Q: The target is a histidine kinase from Bradyrhizobium, possibly just one domain: MPSSIESIVSAYVRLRNRRALEDMQDLRRQLLGNLQSTSSIDPRMALDIVREDLQVIEDGLEQLQPPPGTLPENEWR

The starting design is a 91-residue minibinder: LSESARLLYKNGLQIALSGLKQDKSEVELEIAIAAVEHGASEAYKILMHQGDTKAAEKVKKAAEELVKEMEEAESIDDAIKLIEEMLKLLD

Co-folded model of the target and the binder:
Amino acid sequence: MPSSIESIVSAYVRLRNRRALEDMQDLRRQLLGNLQSTSSIDPRMALDIVREDLQVIEDGLEQLQPPPGTLPENEWR
Amino acid sequence: LSESARLLYKNGLQIALSGLKQDKSEVELEIAIAAVEHGASEAYKILMHQGDTKAAEKVKKAAEELVKEMEEAESIDDAIKLIEEMLKLLD
Repeated sequence: MPSSIESIVSAYVRLRNRRALEDMQDLRRQLLGNLQSTSSIDPRMALDIVREDLQVIEDGLEQLQPPPGTLPENEWR
Repeated sequence: LSESARLLYKNGLQIALSGLKQDKSEVELEIAIAAVEHGASEAYKILMHQGDTKAAEKVKKAAEELVKEMEEAESIDDAIKLIEEMLKLLD
């Protein structure tokens, strides 16, 4: 089962679009809260799906921050 | 639709809409289509898990039709309207 969330995150990382990833993260966190407060009969599968997607989004946001001491944005003209 | 499935599909539509409103470009349209498909895939899985195969098929077909309309839209503004109309149906 391929996950299209990884493709979406990869696209935004490639575009360096931090705002889009932050918006996705906010929407997914909101979804998580809504699922926990719903009277759904069995929310566990939905919660697992959302938590996995949040990890993918968080990893994408980390890719947009340079690691301490390795990166270089001091060469741009 | 079950509440969980509705929320999952709605979330995919919201992600698509957020991207298109931020940047009305063909690249964002491609990403928006992927977001619609992802939300629909999540809703499909939940409905199948719950045993509601007819609702699962309806979500799949609705998303396929929306994607086709988004791909054929004359403008990004039209694609945005299509997503907004689908969101109203989910309320």

How does it sit?

A: Its first helix lies along the target's Met24, Leu27, Leu31 and Leu35, and its second meets the target's Ile8, Tyr12, Arg28 and Ile49. All structures and outcomes here come from computation, not measurement.

Q: The binder's Glu28 hydrogen-bonds to target Tyr12, and its Glu42 pairs with target Arg28, near Asp53. Would aspartate in place of Glu28 plus lysine in place of Glu42 bind less well than the start, our incumbent?

A: Yes, far less well in the prediction. Asp28 hardly reaches target Tyr12, and Lys42 loses the salt bridge and may repel target Arg28. Either could be responsible.

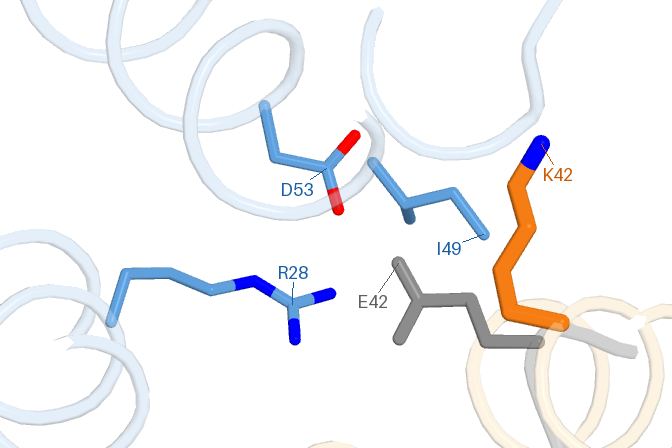
Lysine in place of Glu42 near target Arg28 and Asp53, with the old side chain gray, the new orange and target residues blue. In every panel, a dashed line is a polar contact in that particular model; only those that persist from model to model count as bonds in the text.

Q: Rank glutamine in place of that salt-bridging Glu42 against the incumbent: which binds more strongly?

A: Neither; they look equivalent as modelled. Gln42 hydrogen-bonds to target Arg28 and Asp53, which may offset the lost charge pair.

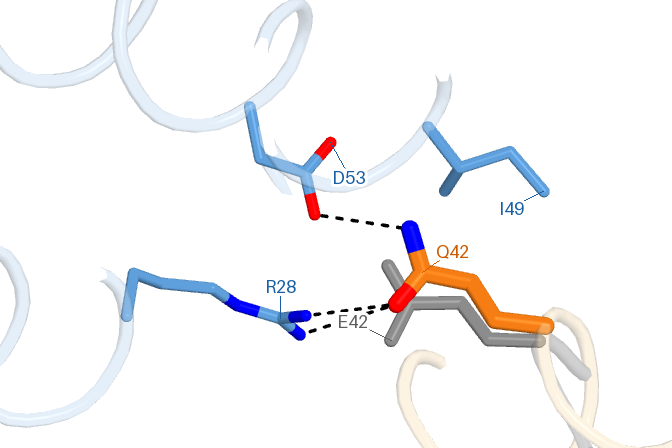
Glutamine in place of Glu42, near target Arg28, Ile49 and Asp53.

Q: The binder's Leu7 rests against target Asn34 and Leu35. With threonine in its place, how does binding compare?

A: It is predicted to be worse. Thr7 touches target Leu31 instead, and is probably too short and polar to cover leucine's patch.

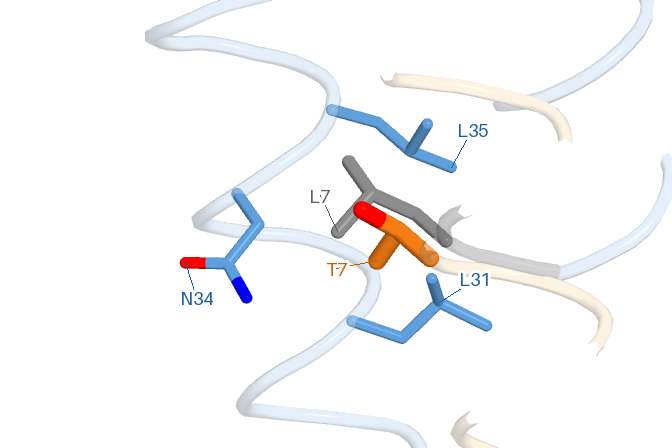
Threonine in place of Leu7, near target Leu31, Asn34 and Leu35.

Q: The binder's Ile15 contacts target Met24 and Leu27, while its Lys45 grazes target Met45. Would phenylalanine in place of both bind less well?

A: Yes, predicted binding weakens. Both rings add hydrophobic contacts, but the first helix loses hydrogen bonds to target Asn17 and Asp23. The combined bulk may unseat it.

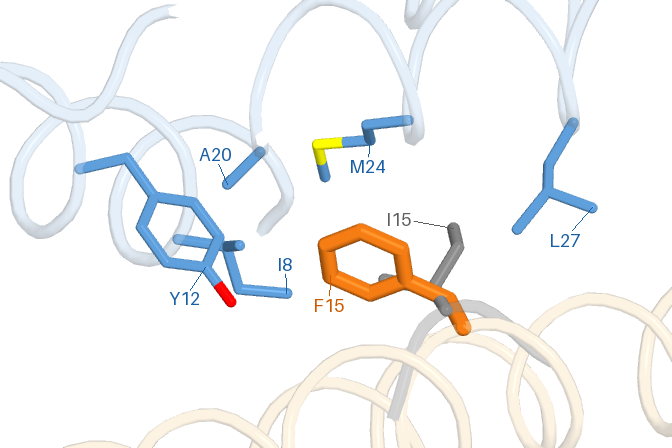
Phenylalanine in place of Ile15, near target Ile8, Tyr12, Met24 and Leu27.

Q: The binder's Ile31 lies against target Ala11 and Tyr12. Which is stronger, leucine in its place or the incumbent?

A: Neither, by prediction. Leucine keeps both contacts, so a similar hydrophobe seems to serve.

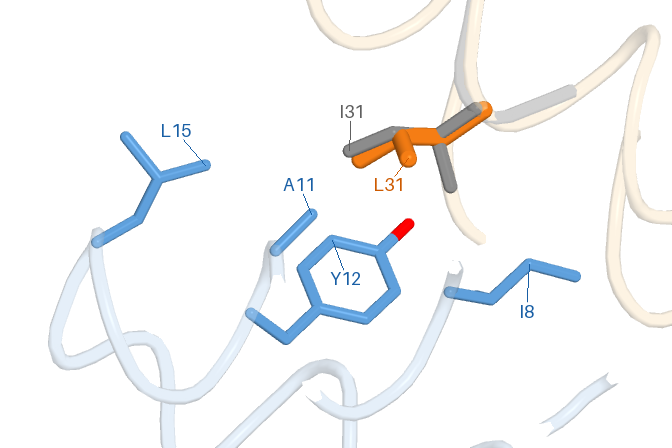
Leucine in place of Ile31, near target Ala11 and Tyr12.

Q: How does glycine in place of Glu28, the partner of target Tyr12, compare?

A: Modelled binding is comparable. Glycine makes no lasting contact, so that hydrogen bond appears dispensable in this design.

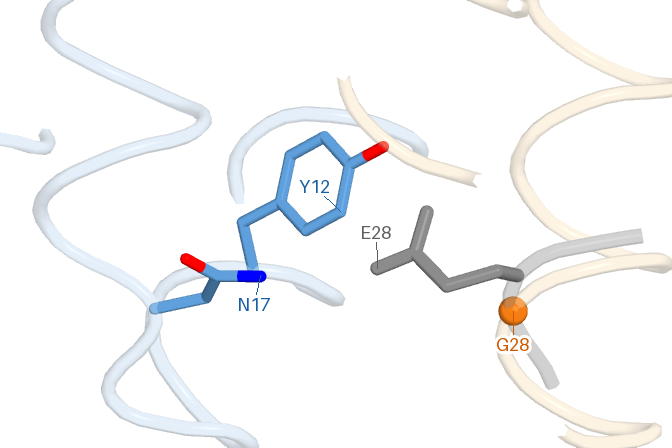
Glycine in place of Glu28, near target Tyr12 and Asn17.

Q: The binder's Gln22 hydrogen-bonds to target Asn17 and touches target Arg19. Would arginine in its place bind less well?

A: No, it is predicted to bind better, and becomes the incumbent. Arg22 forms a salt bridge with the target's Asp23, hydrogen-bonds to its Tyr12 and touches its Ala20. The charge pair is the likely gain.

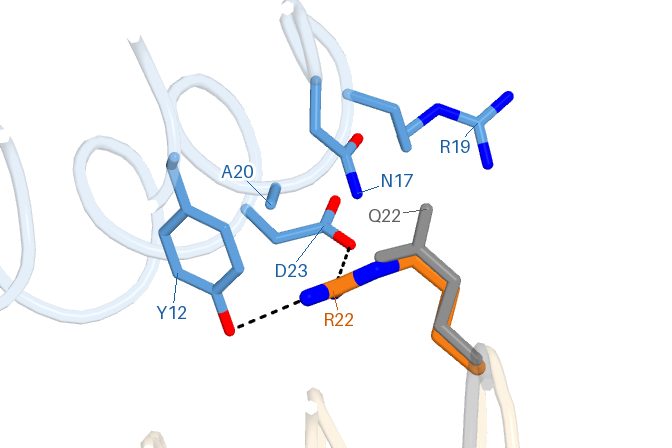
Arginine in place of Gln22, near target Tyr12, Ala20 and Asp23.

Q: Take tyrosine in place of that Arg22, with methionine in place of Ala34, which touches target Ile8. Is mutant or incumbent stronger?

A: The incumbent, as computed. Met34 still meets target Ile8, while Tyr22 leans on target Arg19 with no salt bridge. That loss is a plausible cause, though methionine may contribute.

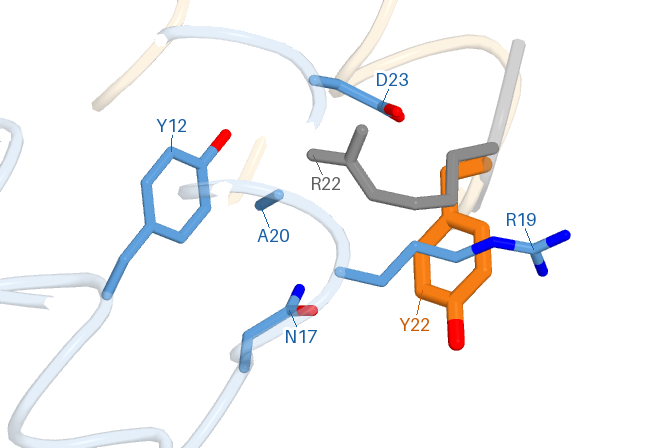
Tyrosine in place of Arg22, near target Arg19 and Asp23.

Q: With arginine in place of both Glu28 and Glu42, the partners of target Tyr12 and Arg28, how does the binder fare?

A: Far worse, in the prediction. The binder's Arg28 finds no stable partner. Its Arg42 pairs with target Asp53, but brings positive charge near the target's Arg28. Repulsion is plausible, though the two substitutions' effects cannot be separated.

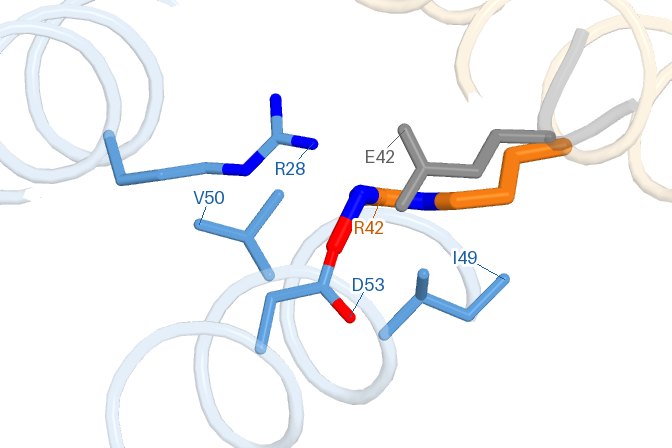
Arginine in place of Glu42, near target Arg28, Ile49 and Asp53.

Q: The binder's Ala35 only brushes target Ile8. Would isoleucine in its place bind less well?

A: No, predicted binding improves, and this mutant becomes the incumbent. The binder's Ile35 and His38 now both press against target Ile8, suggesting that the larger hydrophobe fills spare room.

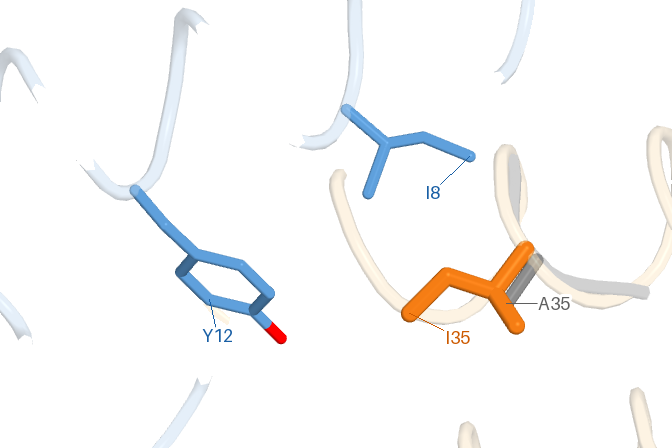
Isoleucine in place of Ala35, near target Ile8 and Tyr12.

Q: How does isoleucine in place of Glu28, still bonded to target Tyr12, rank against this incumbent?

A: The incumbent is predicted to be stronger. Ile28 only skims target Tyr12, Leu15 and Asn17. Since glycine is tolerated in the starting design, the lost hydrogen bond may matter more in this one.

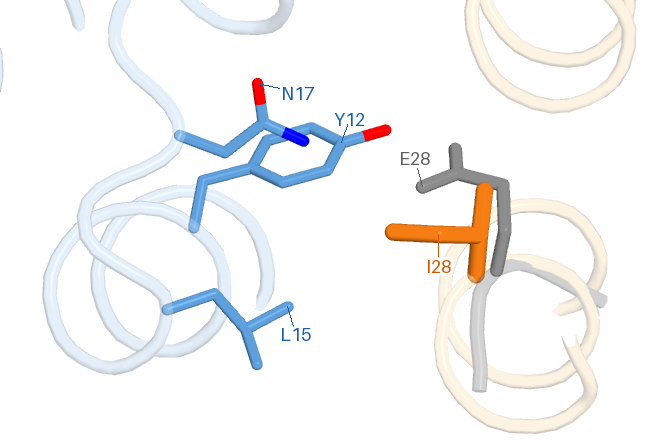
Isoleucine in place of Glu28, near target Tyr12, Leu15 and Asn17.

Q: The binder's Tyr9 has no persistent target contact. How does leucine in its place compare?

A: It is expected to bind comparably, probably because Leu9 also stays out of the interface.

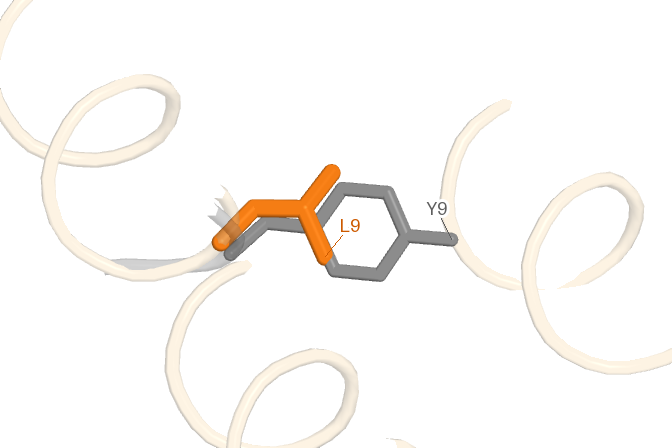
Leucine in place of Tyr9, with no target residue close enough to draw.

Q: Would proline in place of Ile15, which covers target Met24 and Leu27, bind less well?

A: Yes, far less well as modelled. Pro15 retains only target Leu27, and the binder's Leu7 and Arg22 also lose contacts. Proline lacks a backbone hydrogen-bond donor and probably distorts the first helix.

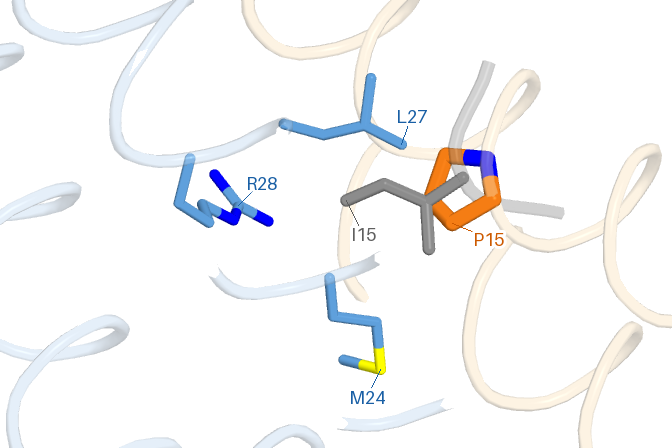
Proline in place of Ile15, near target Met24 and Leu27.

Q: Rank alanine in place of Glu28, beside target Tyr12: which is stronger?

A: The prediction favors the incumbent. Ala28 loses touch with the target, again suggesting that the glutamate's contact counts in this background.

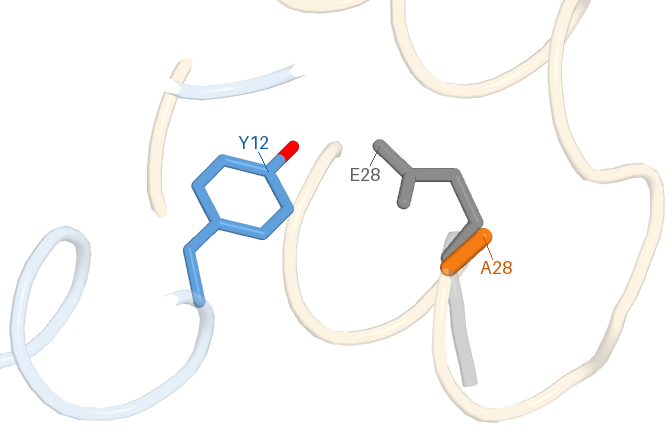
Alanine in place of Glu28, near target Tyr12.

Q: The binder's Leu8 lightly touches target Arg28, Leu31, Ala46 and Val50. How does alanine in its place compare?

A: Computed binding is worse. Ala8 merely grazes target Leu31, and the binder's Ile46 loses target Met45 and Ile49. Leucine may support the packing around it.

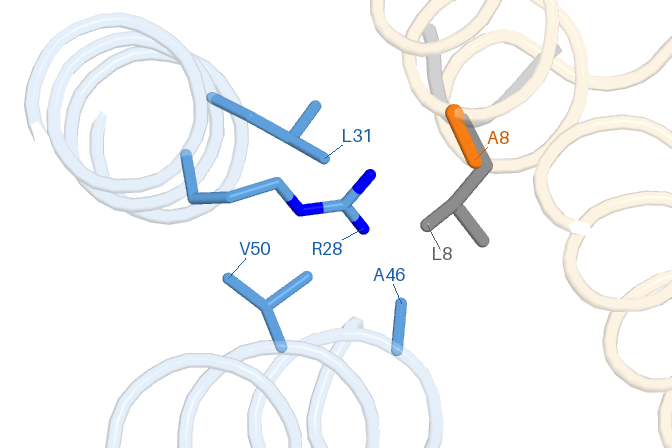
Alanine in place of Leu8, near target Arg28, Leu31, Ala46 and Val50.

Q: The binder's Ser4 now scarcely reaches target Leu35, Pro43 and Ala46, and its Glu42 still pairs with target Arg28. Would glutamine in place of both bind less well?

A: No, it is predicted to bind better, and both join the incumbent. Gln4 lies against target Leu35 and Pro43 and hydrogen-bonds to the target's loop backbone at Ile41 and Asp42. Gln42 bonds to target Arg28 and Asp53. Gln42 alone is neutral in the starting design, so Gln4's longer reach is the likelier cause.

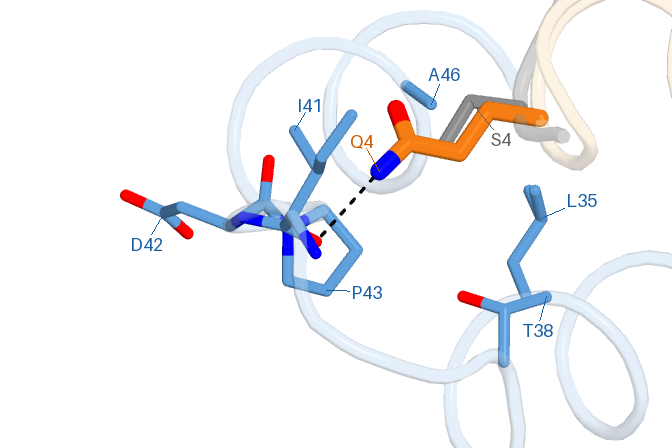
Glutamine in place of the binder's Ser4, near target Leu35, Ile41, Asp42 and Pro43.

Q: The binder's Asn11 hydrogen-bonds to the backbone of target Leu27. Rank tryptophan in its place, plus methionine in place of Glu28 by target Tyr12.

A: The incumbent is far stronger by prediction. Trp11 contacts target Leu27, Arg28 and Leu31, and Met28 touches target Tyr12, but both positions lose their hydrogen bonds. Those losses or tryptophan's bulk could explain it.

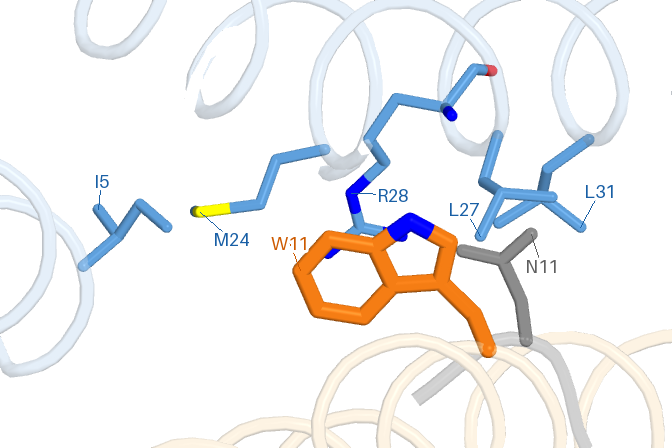
Tryptophan in place of Asn11, near target Leu27, Arg28 and Leu31.

Q: The binder's His49 rests on target Met45. How does asparagine in its place compare?

A: Predicted binding is comparable. Asn49 keeps the contact, so the ring seems unnecessary.

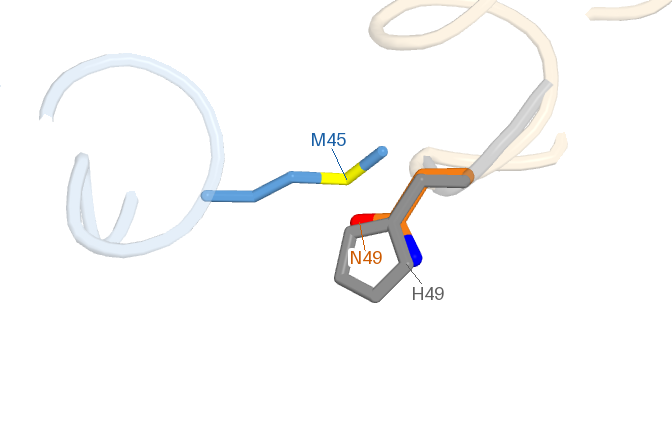
Asparagine in place of His49, near target Met45.

Q: The binder's His38 touches target Ile5 and Ile8 and hydrogen-bonds to target Asp53. Would methionine in its place bind less well?

A: No, about as well in the model, so the incumbent stays. Met38 keeps both isoleucine contacts and adds the target's Ser4, perhaps balancing the lost bond.

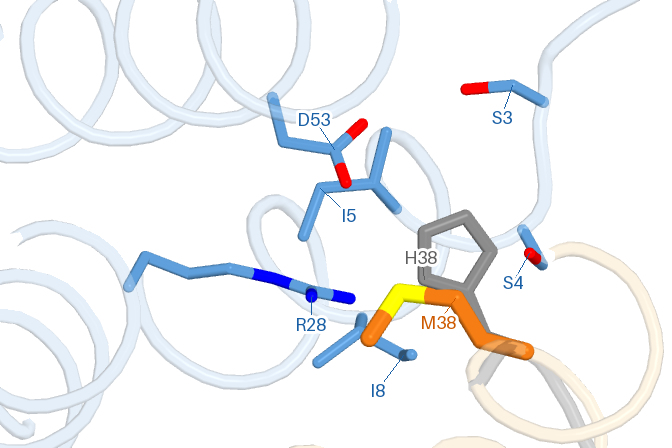
Methionine in place of His38, near target Ser4, Ile5, Ile8 and Asp53.

Q: Which design is best overall?

A: The one carrying Gln4, Arg22, Ile35 and Gln42: LSEQARLLYKNGLQIALSGLKRDKSEVELEIAIAIVEHGASQAYKILMHQGDTKAAEKVKKAAEELVKEMEEAESIDDAIKLIEEMLKLLD

It is predicted to bind far better than the start, with a confidently modelled interface.

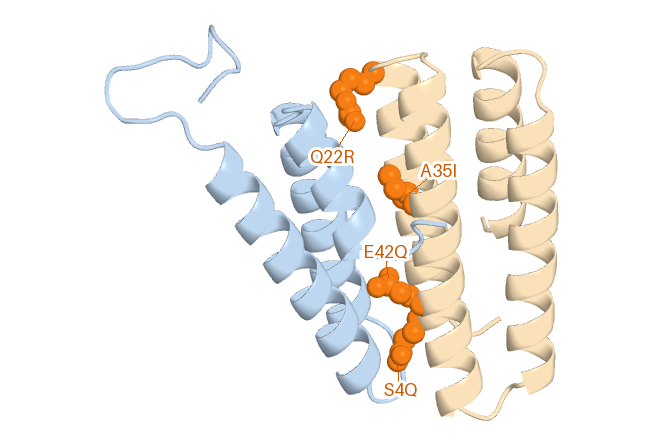
The final complex, with the target pale blue, the binder pale orange and substituted side chains as orange spheres.

Q: What does this target want from a binder?

A: The predictions favor aliphatic side chains on both helices: the binder's Leu7, Leu8 and Ile15 along the target's leucine-rich face, isoleucine or leucine at 31 against target Tyr12, and Ile35 against target Ile8. They also favor polar partners: Gln4 for the target's loop backbone, Arg22 for target Asp23, and, in later designs, Glu28 for target Tyr12. Binder position 42 takes glutamate or glutamine, and positions 9, 38 and 49 show some latitude.

They disfavor proline at binder position 15 and smaller side chains at 7 or 8. Positive charge at 42 and aromatic bulk at 11 or 15 also look risky, though that evidence comes only from paired substitutions.